The target is a ribosomal protein eL8/eL30/eS12/Gadd45 domain-containing protein from Obtectomera.

Target sequence: MGKIKQEPVEQEEQGDVSIKNEPQSYDEKVDHCSVIAKPMAPKKLSKKIYKLIKKSTSHKNYIRNGLKIVQKQLRLGEKGLVFFAGDISPIEIMCHLPAVCEEKDIPYCYTPSRKDIGAAMGTMRGCVMVLVKEHEDYKDLFDEVRGEIKLLGHPI

Starting antibody Fv, with VH and VL each numbered sequentially: VH: EVQLVQSGAEVKKPGASVKVSCKASGYSFIYYAIHWVRQAPGQGLEWIGGILALFGLTFYRRKFQGRVTMTADTSTSTVYMELSSLRSEDTAVYYCARQGGLFFTLDYWGQGTLVTVSS VL: DVQVTQSPSSLSASVGDRVTITCRSSESLLDFEGENVLSWYLHKPGKAPQLLIYEDDERASGVPDRFSGSGSGTDFTLTISSLQPEDFATYYCQQALVAPPTFGQGTKVEIK

Backbone model:
Amino acid sequence: MGKIKQEPVEQEEQGDVSIKNEPQSYDEKVDHCSVIAKPMAPKKLSKKIYKLIKKSTSHKNYIRNGLKIVQKQLRLGEKGLVFFAGDISPIEIMCHLPAVCEEKDIPYCYTPSRKDIGAAMGTMRGCVMVLVKEHEDYKDLFDEVRGEIKLLGHPI
Amino acid sequence: EVQLVQSGAEVKKPGASVKVSCKASGYSFIYYAIHWVRQAPGQGLEWIGGILALFGLTFYRRKFQGRVTMTADTSTSTVYMELSSLRSEDTAVYYCARQGGLFFTLDYWGQGTLVTVSS
Amino acid sequence: DVQVTQSPSSLSASVGDRVTITCRSSESLLDFEGENVLSWYLHKPGKAPQLLIYEDDERASGVPDRFSGSGSGTDFTLTISSLQPEDFATYYCQQALVAPPTFGQGTKVEIK
């Protein structure tokens, strides 16, 4: 029997968009991140990552979000780039997925805010992680981001 | 086959320390957290903390903070749990267990180590 | 801390019986994605505990299909459809969603 309560549980419903005034600065967002959220994408790379995420949403099977879904995809051997939100608490529930990324040799990094990842996905809910797969329509941006992630100092 | 093999039983006096080992085999050791859970006589299971060697992370239950230290030796695929300032209520069977997935679900367990604290 | 409470504390049953054990959590165990994060373990004296069910209704590797789980946020059930001789043991539920993970007090299933 499948899981009867499969609908997402809304943990946090913050309005997301910094379209109005008083957006948090990059530095303020990083201050709210766990000290173990490393490597953290710099400001410029974070913007590229959000752009990449947004572009990938046009291709239904080339972006996945969610703890269980991303874990399943990686364990099945799917490749791509993985982005984690750095402002998740408690971070302990997420440390397994970065470990899977390291084991599977999947490039990954953190960005400061689950709200910003959610905004890039087009959703009001915060998004704690995404897997983006390579596609022709955004291949140049994908390759650029992948290269910049590999230059970050990963903790191993 | 995943296996966790623990060190043997210990008898200690109040105020002493004990160090229990847990040797892992059958999987890539550093990528999976190892947790410690104990069971006092006639009691249920109580989580103590865990360690993920890959990132050098340790997590301790608040009541043990300051008395417990967990370490890992990656060359031998072994984790250690040291509990100090022992009291009689620390008498228990201590288990190590592997976290095989996202949350705190423990998929493989060691055989247990009885620690007896008596004066 | 999230508390989980099992019922009954013990029961007597015969081989072939259907056995139902319940677990109630003081807080919802739904994760960000609406999945129940509750596990069930089997434990025999002198042996290591054994994972039976994780995420409420997923059987661990090698666990027979006579074991099944179901639940709804705070109320969970382990069912053994036809009890076998090797199933006489103590069963624990565990909330696995947040630290510290916590266990129920156990349900001892004994031979009638």

All structures and changes in binding described here are computed predictions, not measurements.

Trial 1 makes VH Y31S in the starting design, the first reference. Predicted affinity falls sharply. In the reference, this CDR-H1 tyrosine lies against E102 and E103 on a target helix. With serine, the antibody has no reliable modelled placement, probably because so short a side chain cannot cover the surface that the ring did.

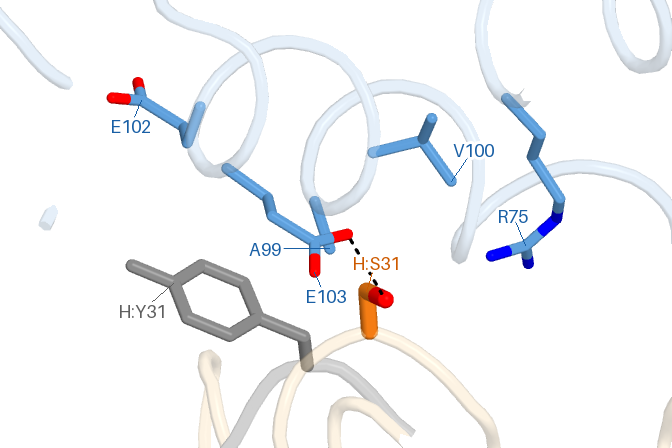
VH Y31S near target A99, E102 and E103, with the old side chain in gray, the new one in orange and target residues in blue. In every panel, a dashed line is a polar contact in that particular model; a bond that most other predictions lack is treated as absent in the text.

Trial 2 tests VH F55M, and predicted affinity drops steeply. The CDR-H2 phenylalanine rests on a nonpolar patch of target P98, A99 and P155, whereas the methionine variant finds no convincing bound arrangement. Methionine is also hydrophobic, so the flat, rigid shape of the ring seems to matter.

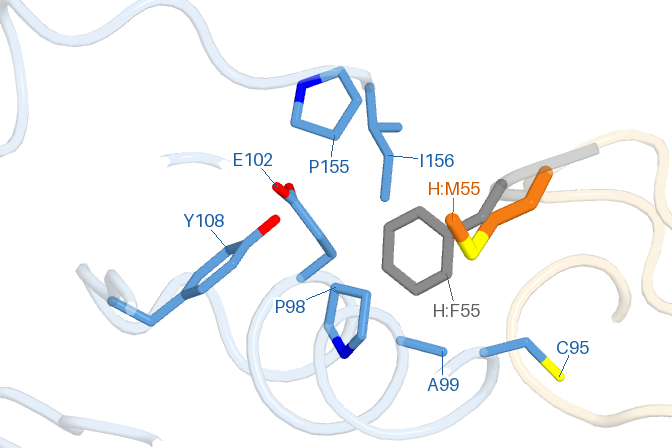
VH F55M beside target P98, A99, P155 and I156.

Trial 3 combines VH A33P/F103Y. Predicted affinity rises, and the double mutant becomes the reference. VH A33 had no stable contact, while the proline meets target C95. In CDR-H3, the ring at VH 103 keeps target I93 and trades L67 for E92, a polar neighbor that may suit tyrosine. The antibody also shifts, bringing VH F55 against target E102 and I156, and VH F59 against C95. The gain cannot be assigned to either mutation alone.

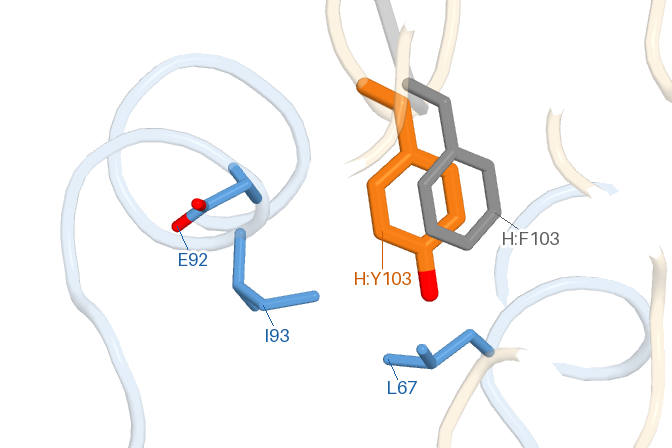
VH F103Y with target L67, E92 and I93.

In trial 4, VL D31G leaves predicted affinity about level, so the reference stays. Neither aspartate nor glycine makes a lasting contact from this CDR-L1 position. Changes elsewhere may offset one another: for example, VL F32 gains target L67, while VH L102 gains I93 but loses K68 and Q71. The aspartate appears to contribute little.

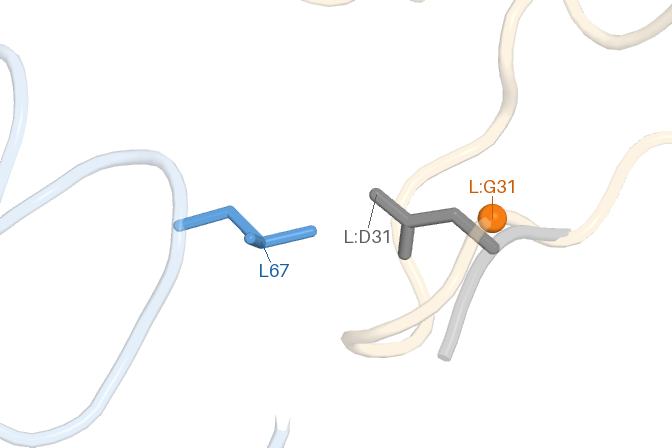
VL D31G near target L67.

Trial 5, VH F55I/G100D, brings a large fall in predicted affinity. In the reference, VH F55 touches target P98, E102, P155 and I156, and the backbone of VH G100 hydrogen-bonds to R75. The variant cannot be placed with confidence. Aspartate might in principle pair with that arginine, but replacing glycine also restricts the loop, and isoleucine removes a well-seated ring. Either mutation could be responsible.

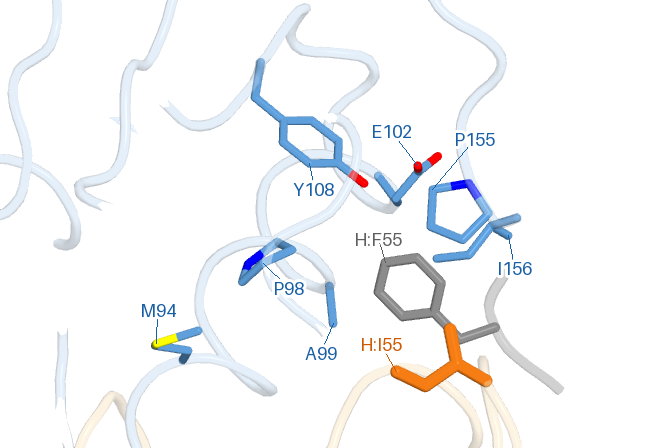
VH F55I among target P98, E102, P155 and I156.

Trial 6 introduces VH G56L/L102Y, and predicted affinity falls far below the reference. VH G56 only grazes target I156, but VH L102 nestles among L67, K68, Q71, H96 and L97. No dependable complex emerges for the variant. Tyrosine may be too bulky for the leucine's site, though its effect cannot be separated from the loss of the glycine.

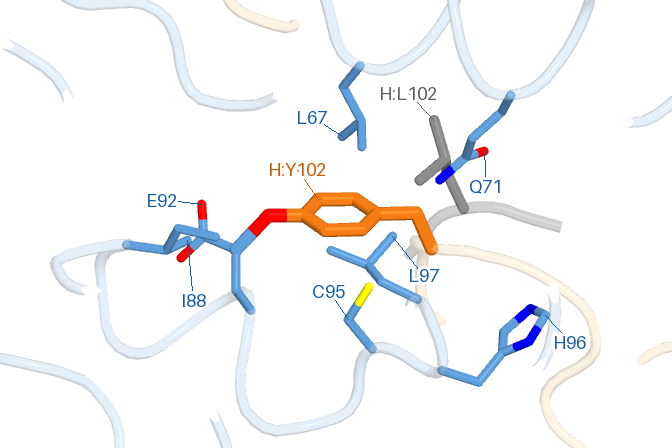
VH L102Y among target L67, Q71, H96 and L97.

Trial 7 makes VH G56I alone. Predicted affinity falls. Isoleucine does not turn the glycine's marginal approach to target I156 into a stable contact, and neighboring VH F55 loses its own contact with I156. A branched side chain here plausibly disturbs the loop shape that positions the phenylalanine.

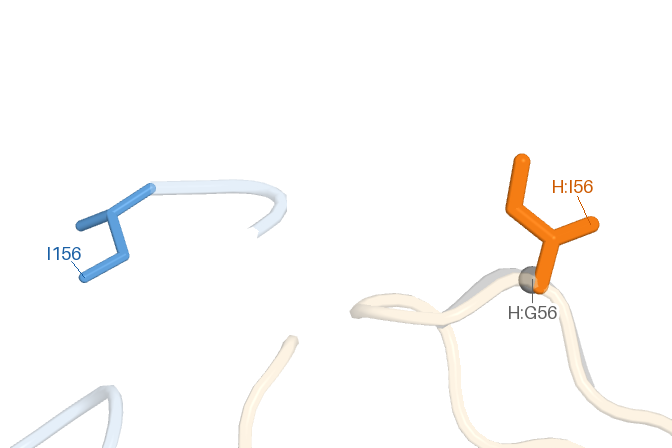
VH G56I near target I156.

With VH L54V in trial 8, predicted affinity rises, and the mutation is carried forward. Leucine touched target A99 and E102, while valine keeps only A99. Across the interface, VL V98 picks up target P90. The smaller side chain may fit better against the helix and keep nonpolar bulk away from the glutamate, but the contacts do not clearly explain the gain.

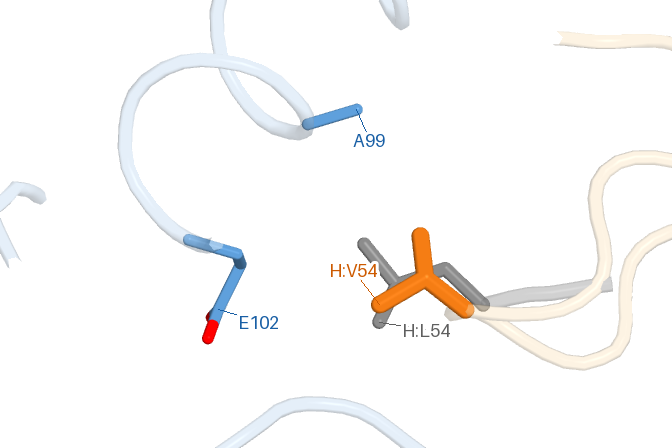
VH L54V beside target A99 and E102.

Trial 9 tests VH F55I by itself, and the fall in predicted affinity is large. Phenylalanine covered target P98, A99, E102 and P155, but isoleucine only brushes V35, I36 and I91 as the antibody moves to a different position. New hydrogen bonds from VH Q99 and G100 do not make up for the move, in which VH Y31 loses target E102 and E103 and VH L57 loses I36. The ring appears to help set the orientation of the whole antibody.

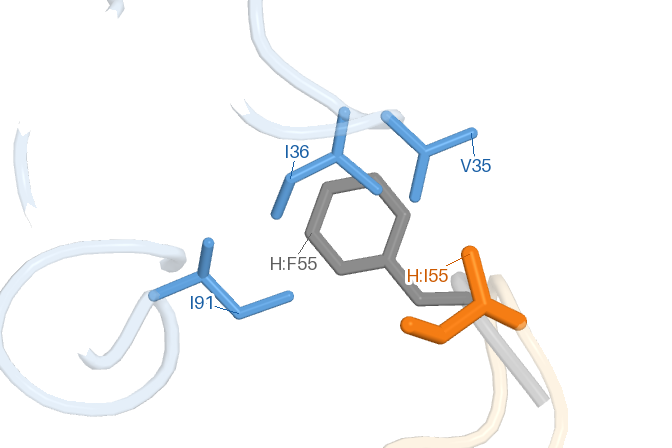
VH F55I with target V35, I36 and I91, the old binder superimposed on the new pose.

In trial 10, VH L52M lowers predicted affinity. Both side chains sit against target C95, and the variant even adds a hydrogen bond from VH S28 to target E103, so the contacts do not account for the decline. One possibility is that the more flexible methionine costs more to hold in place.

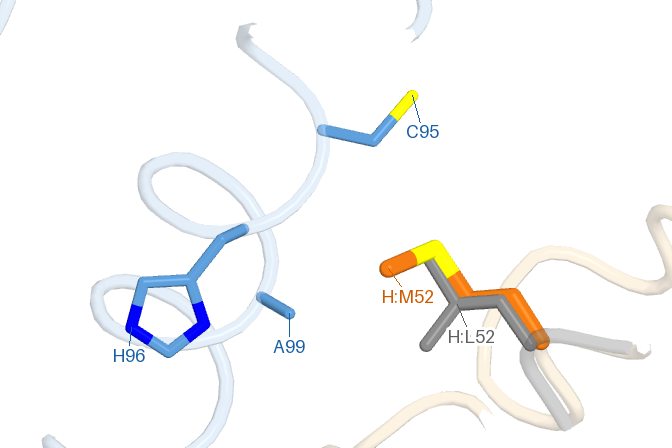
VH L52M beside target C95, H96 and A99.

Trial 11 makes VL D31F. Predicted affinity goes up, making this the new reference. Where aspartate hardly reached target L67, phenylalanine lies against both L67 and I93. CDR-H3 also engages further: VH Q99 hydrogen-bonds to the backbone of target E92, VH Y103 forms a backbone-to-backbone hydrogen bond with I93, and VH L102 reaches M94. The losses include a salt bridge from VL E35 to target K68 and the contact of VL V98 with P90. Since glycine here made little difference, the benefit probably comes from covering a hydrophobic patch more than from removing a charge.

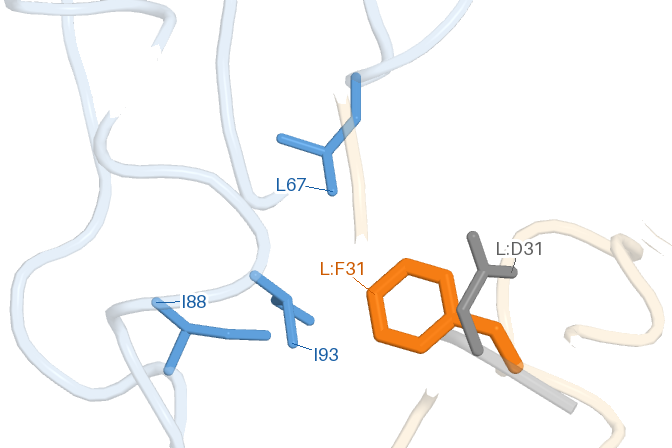
VL D31F with target L67, I88 and I93.

Trial 12, VH Y32G, sends predicted affinity sharply down. The tyrosine leaned on target H96, and glycine offers no replacement contact. The hydrogen bonds from the VH Y31 backbone to target H96 and from VH Q99 to E92 also disappear, as does the contact of VH F55 with I156. This spread suggests that the ring supports the surrounding loops as well.

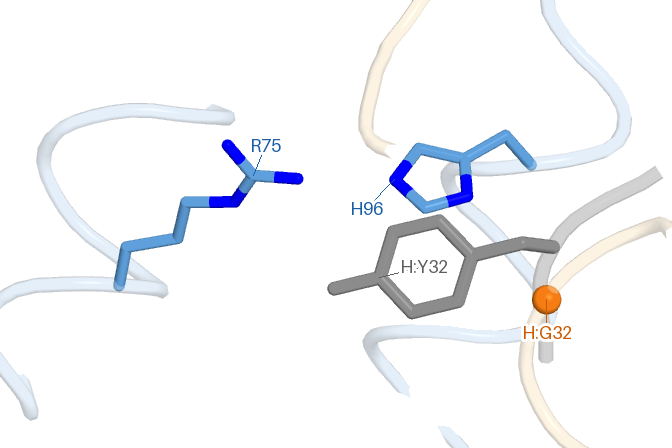
VH Y32G near target R75 and H96.

Trial 13 introduces VH F59T. Predicted affinity falls a long way. The phenylalanine lies along target E92, and with threonine the binding mode becomes uncertain. A broad ring can cover the carbon portion of a glutamate side chain, which threonine is probably too short to do.

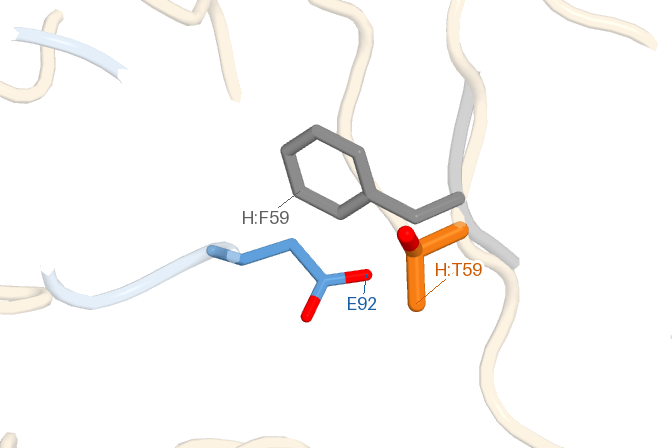
VH F59T near target E92, with the variant overlaid on the earlier design's pose.

With VH P33S in trial 14, predicted affinity declines. In the current reference, proline only lightly touches target C95 and H96, and serine holds neither. VH S28 gains a hydrogen bond to target E103, but those from VH Y31 to H96 and VH Q99 to E92 are lost, and VH L102 leaves M94. Proline may therefore act mainly by restraining the backbone.

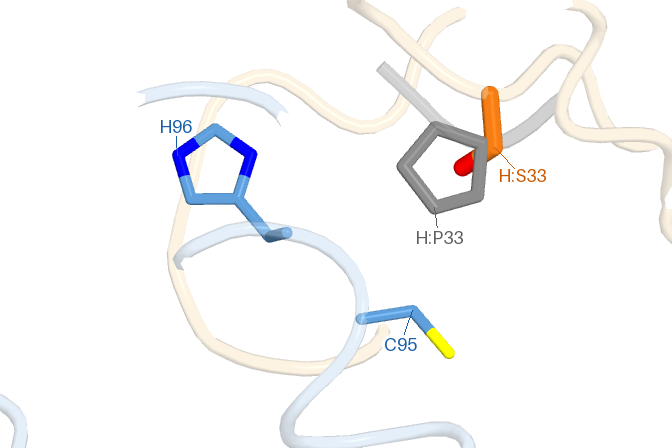
VH P33S beside target C95 and H96.

Trial 15 tests VH F55W, and predicted affinity drops heavily. Tryptophan contacts target I36 and P155 in place of the phenylalanine's P98, A99, E102 and I156. VH V54 also loses target A99, and VH Y31 loses E102 and its hydrogen bond to H96. Taken with the methionine and isoleucine results, this suggests a site matched to the size and shape of phenylalanine.

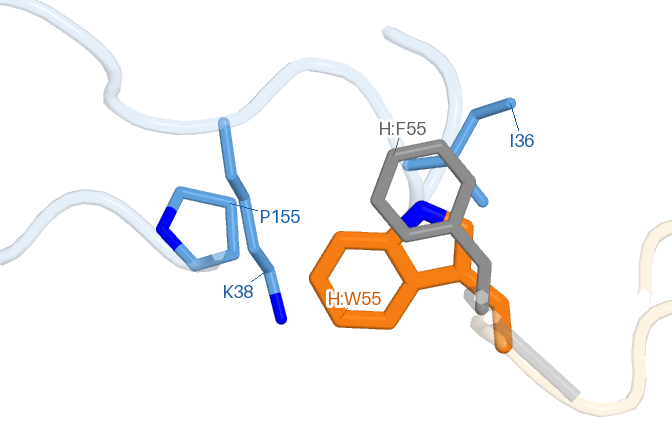
VH F55W with target I36, K38 and P155, the old binder superimposed on the new pose.

Trial 16 makes VH S28H. Predicted affinity falls. Serine scarcely reaches target E103, whereas histidine hydrogen-bonds to it, so the contacts alone do not explain the result. A bond at the edge of an interface competes with water and may not repay the cost of fixing a larger side chain.

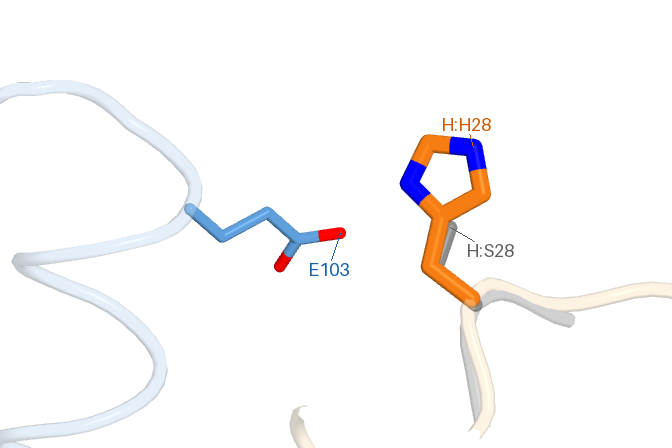
VH S28H next to target E103.

In trial 17, VH P33E causes a steep fall in predicted affinity. Proline sat just within reach of target C95 and H96, and the glutamate variant yields no trustworthy bound structure. Besides releasing the backbone restraint, it would put a negative charge near target E92, which may be why it fares worse than serine.

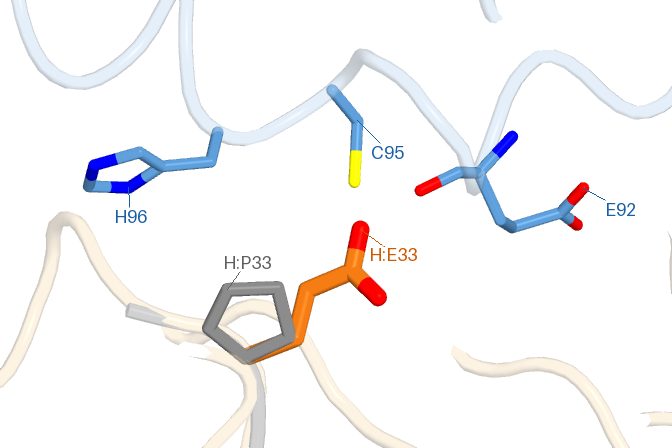
VH P33E near target E92, C95 and H96, with the variant overlaid on the earlier design's pose.

The best design is the reference from trial 11, carrying VH A33P/L54V/F103Y and VL D31F. Its predicted affinity is far above that of the start, and its interface is modelled with confidence.

Final sequence: VH: EVQLVQSGAEVKKPGASVKVSCKASGYSFIYYPIHWVRQAPGQGLEWIGGILAVFGLTFYRRKFQGRVTMTADTSTSTVYMELSSLRSEDTAVYYCARQGGLYFTLDYWGQGTLVTVSS VL: DVQVTQSPSSLSASVGDRVTITCRSSESLLFFEGENVLSWYLHKPGKAPQLLIYEDDERASGVPDRFSGSGSGTDFTLTISSLQPEDFATYYCQQALVAPPTFGQGTKVEIK

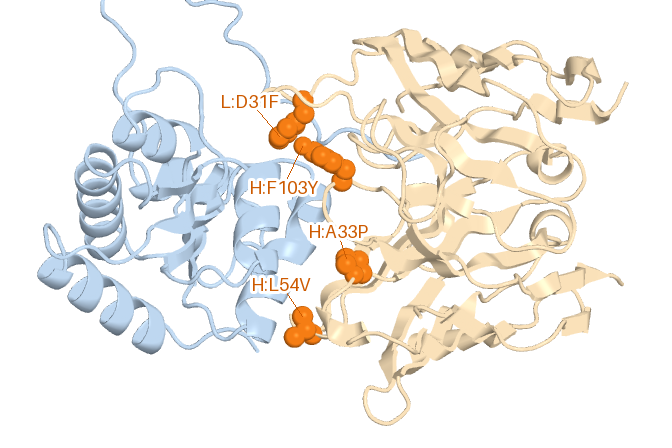
The whole final complex, with the target in pale blue, the binder in pale orange and side chains that differ from the start as orange spheres.

The predictions favor closely fitted nonpolar and aromatic side chains along the target's helical stretch from E92 to E103. VH Y31 covers target E102 and E103, VH Y32 covers H96, and VH F59 covers E92, and shrinking any of these rings is costly. Against target P98, A99 and I156, VH 55 prefers phenylalanine to every alternative tried. Around target C95 and A99, the preferred residues are proline at VH 33, leucine at VH 52 and valine at VH 54, with glycine retained nearby at VH 56.

The predictions also favor hydrophobic cover over target L67 and I93, supplied by VL F31 and VH L102, with VH Y103 and F104 joining on I93. Polar contacts border this patch: VL E55 and E58 form salt bridges with target K68, and hydrogen bonds involving backbone atoms link the antibody to target L67, R75, E92, I93, H96 and R125, though their separate contributions are untested. The changes to avoid are trimming the contacting rings, swapping fitted side chains for methionine, adding bulk at VH 56 and placing a polar or acidic residue at VH 33. An extra hydrogen bond to target E103 is not enough by itself, as every variant that gains one has lower predicted affinity.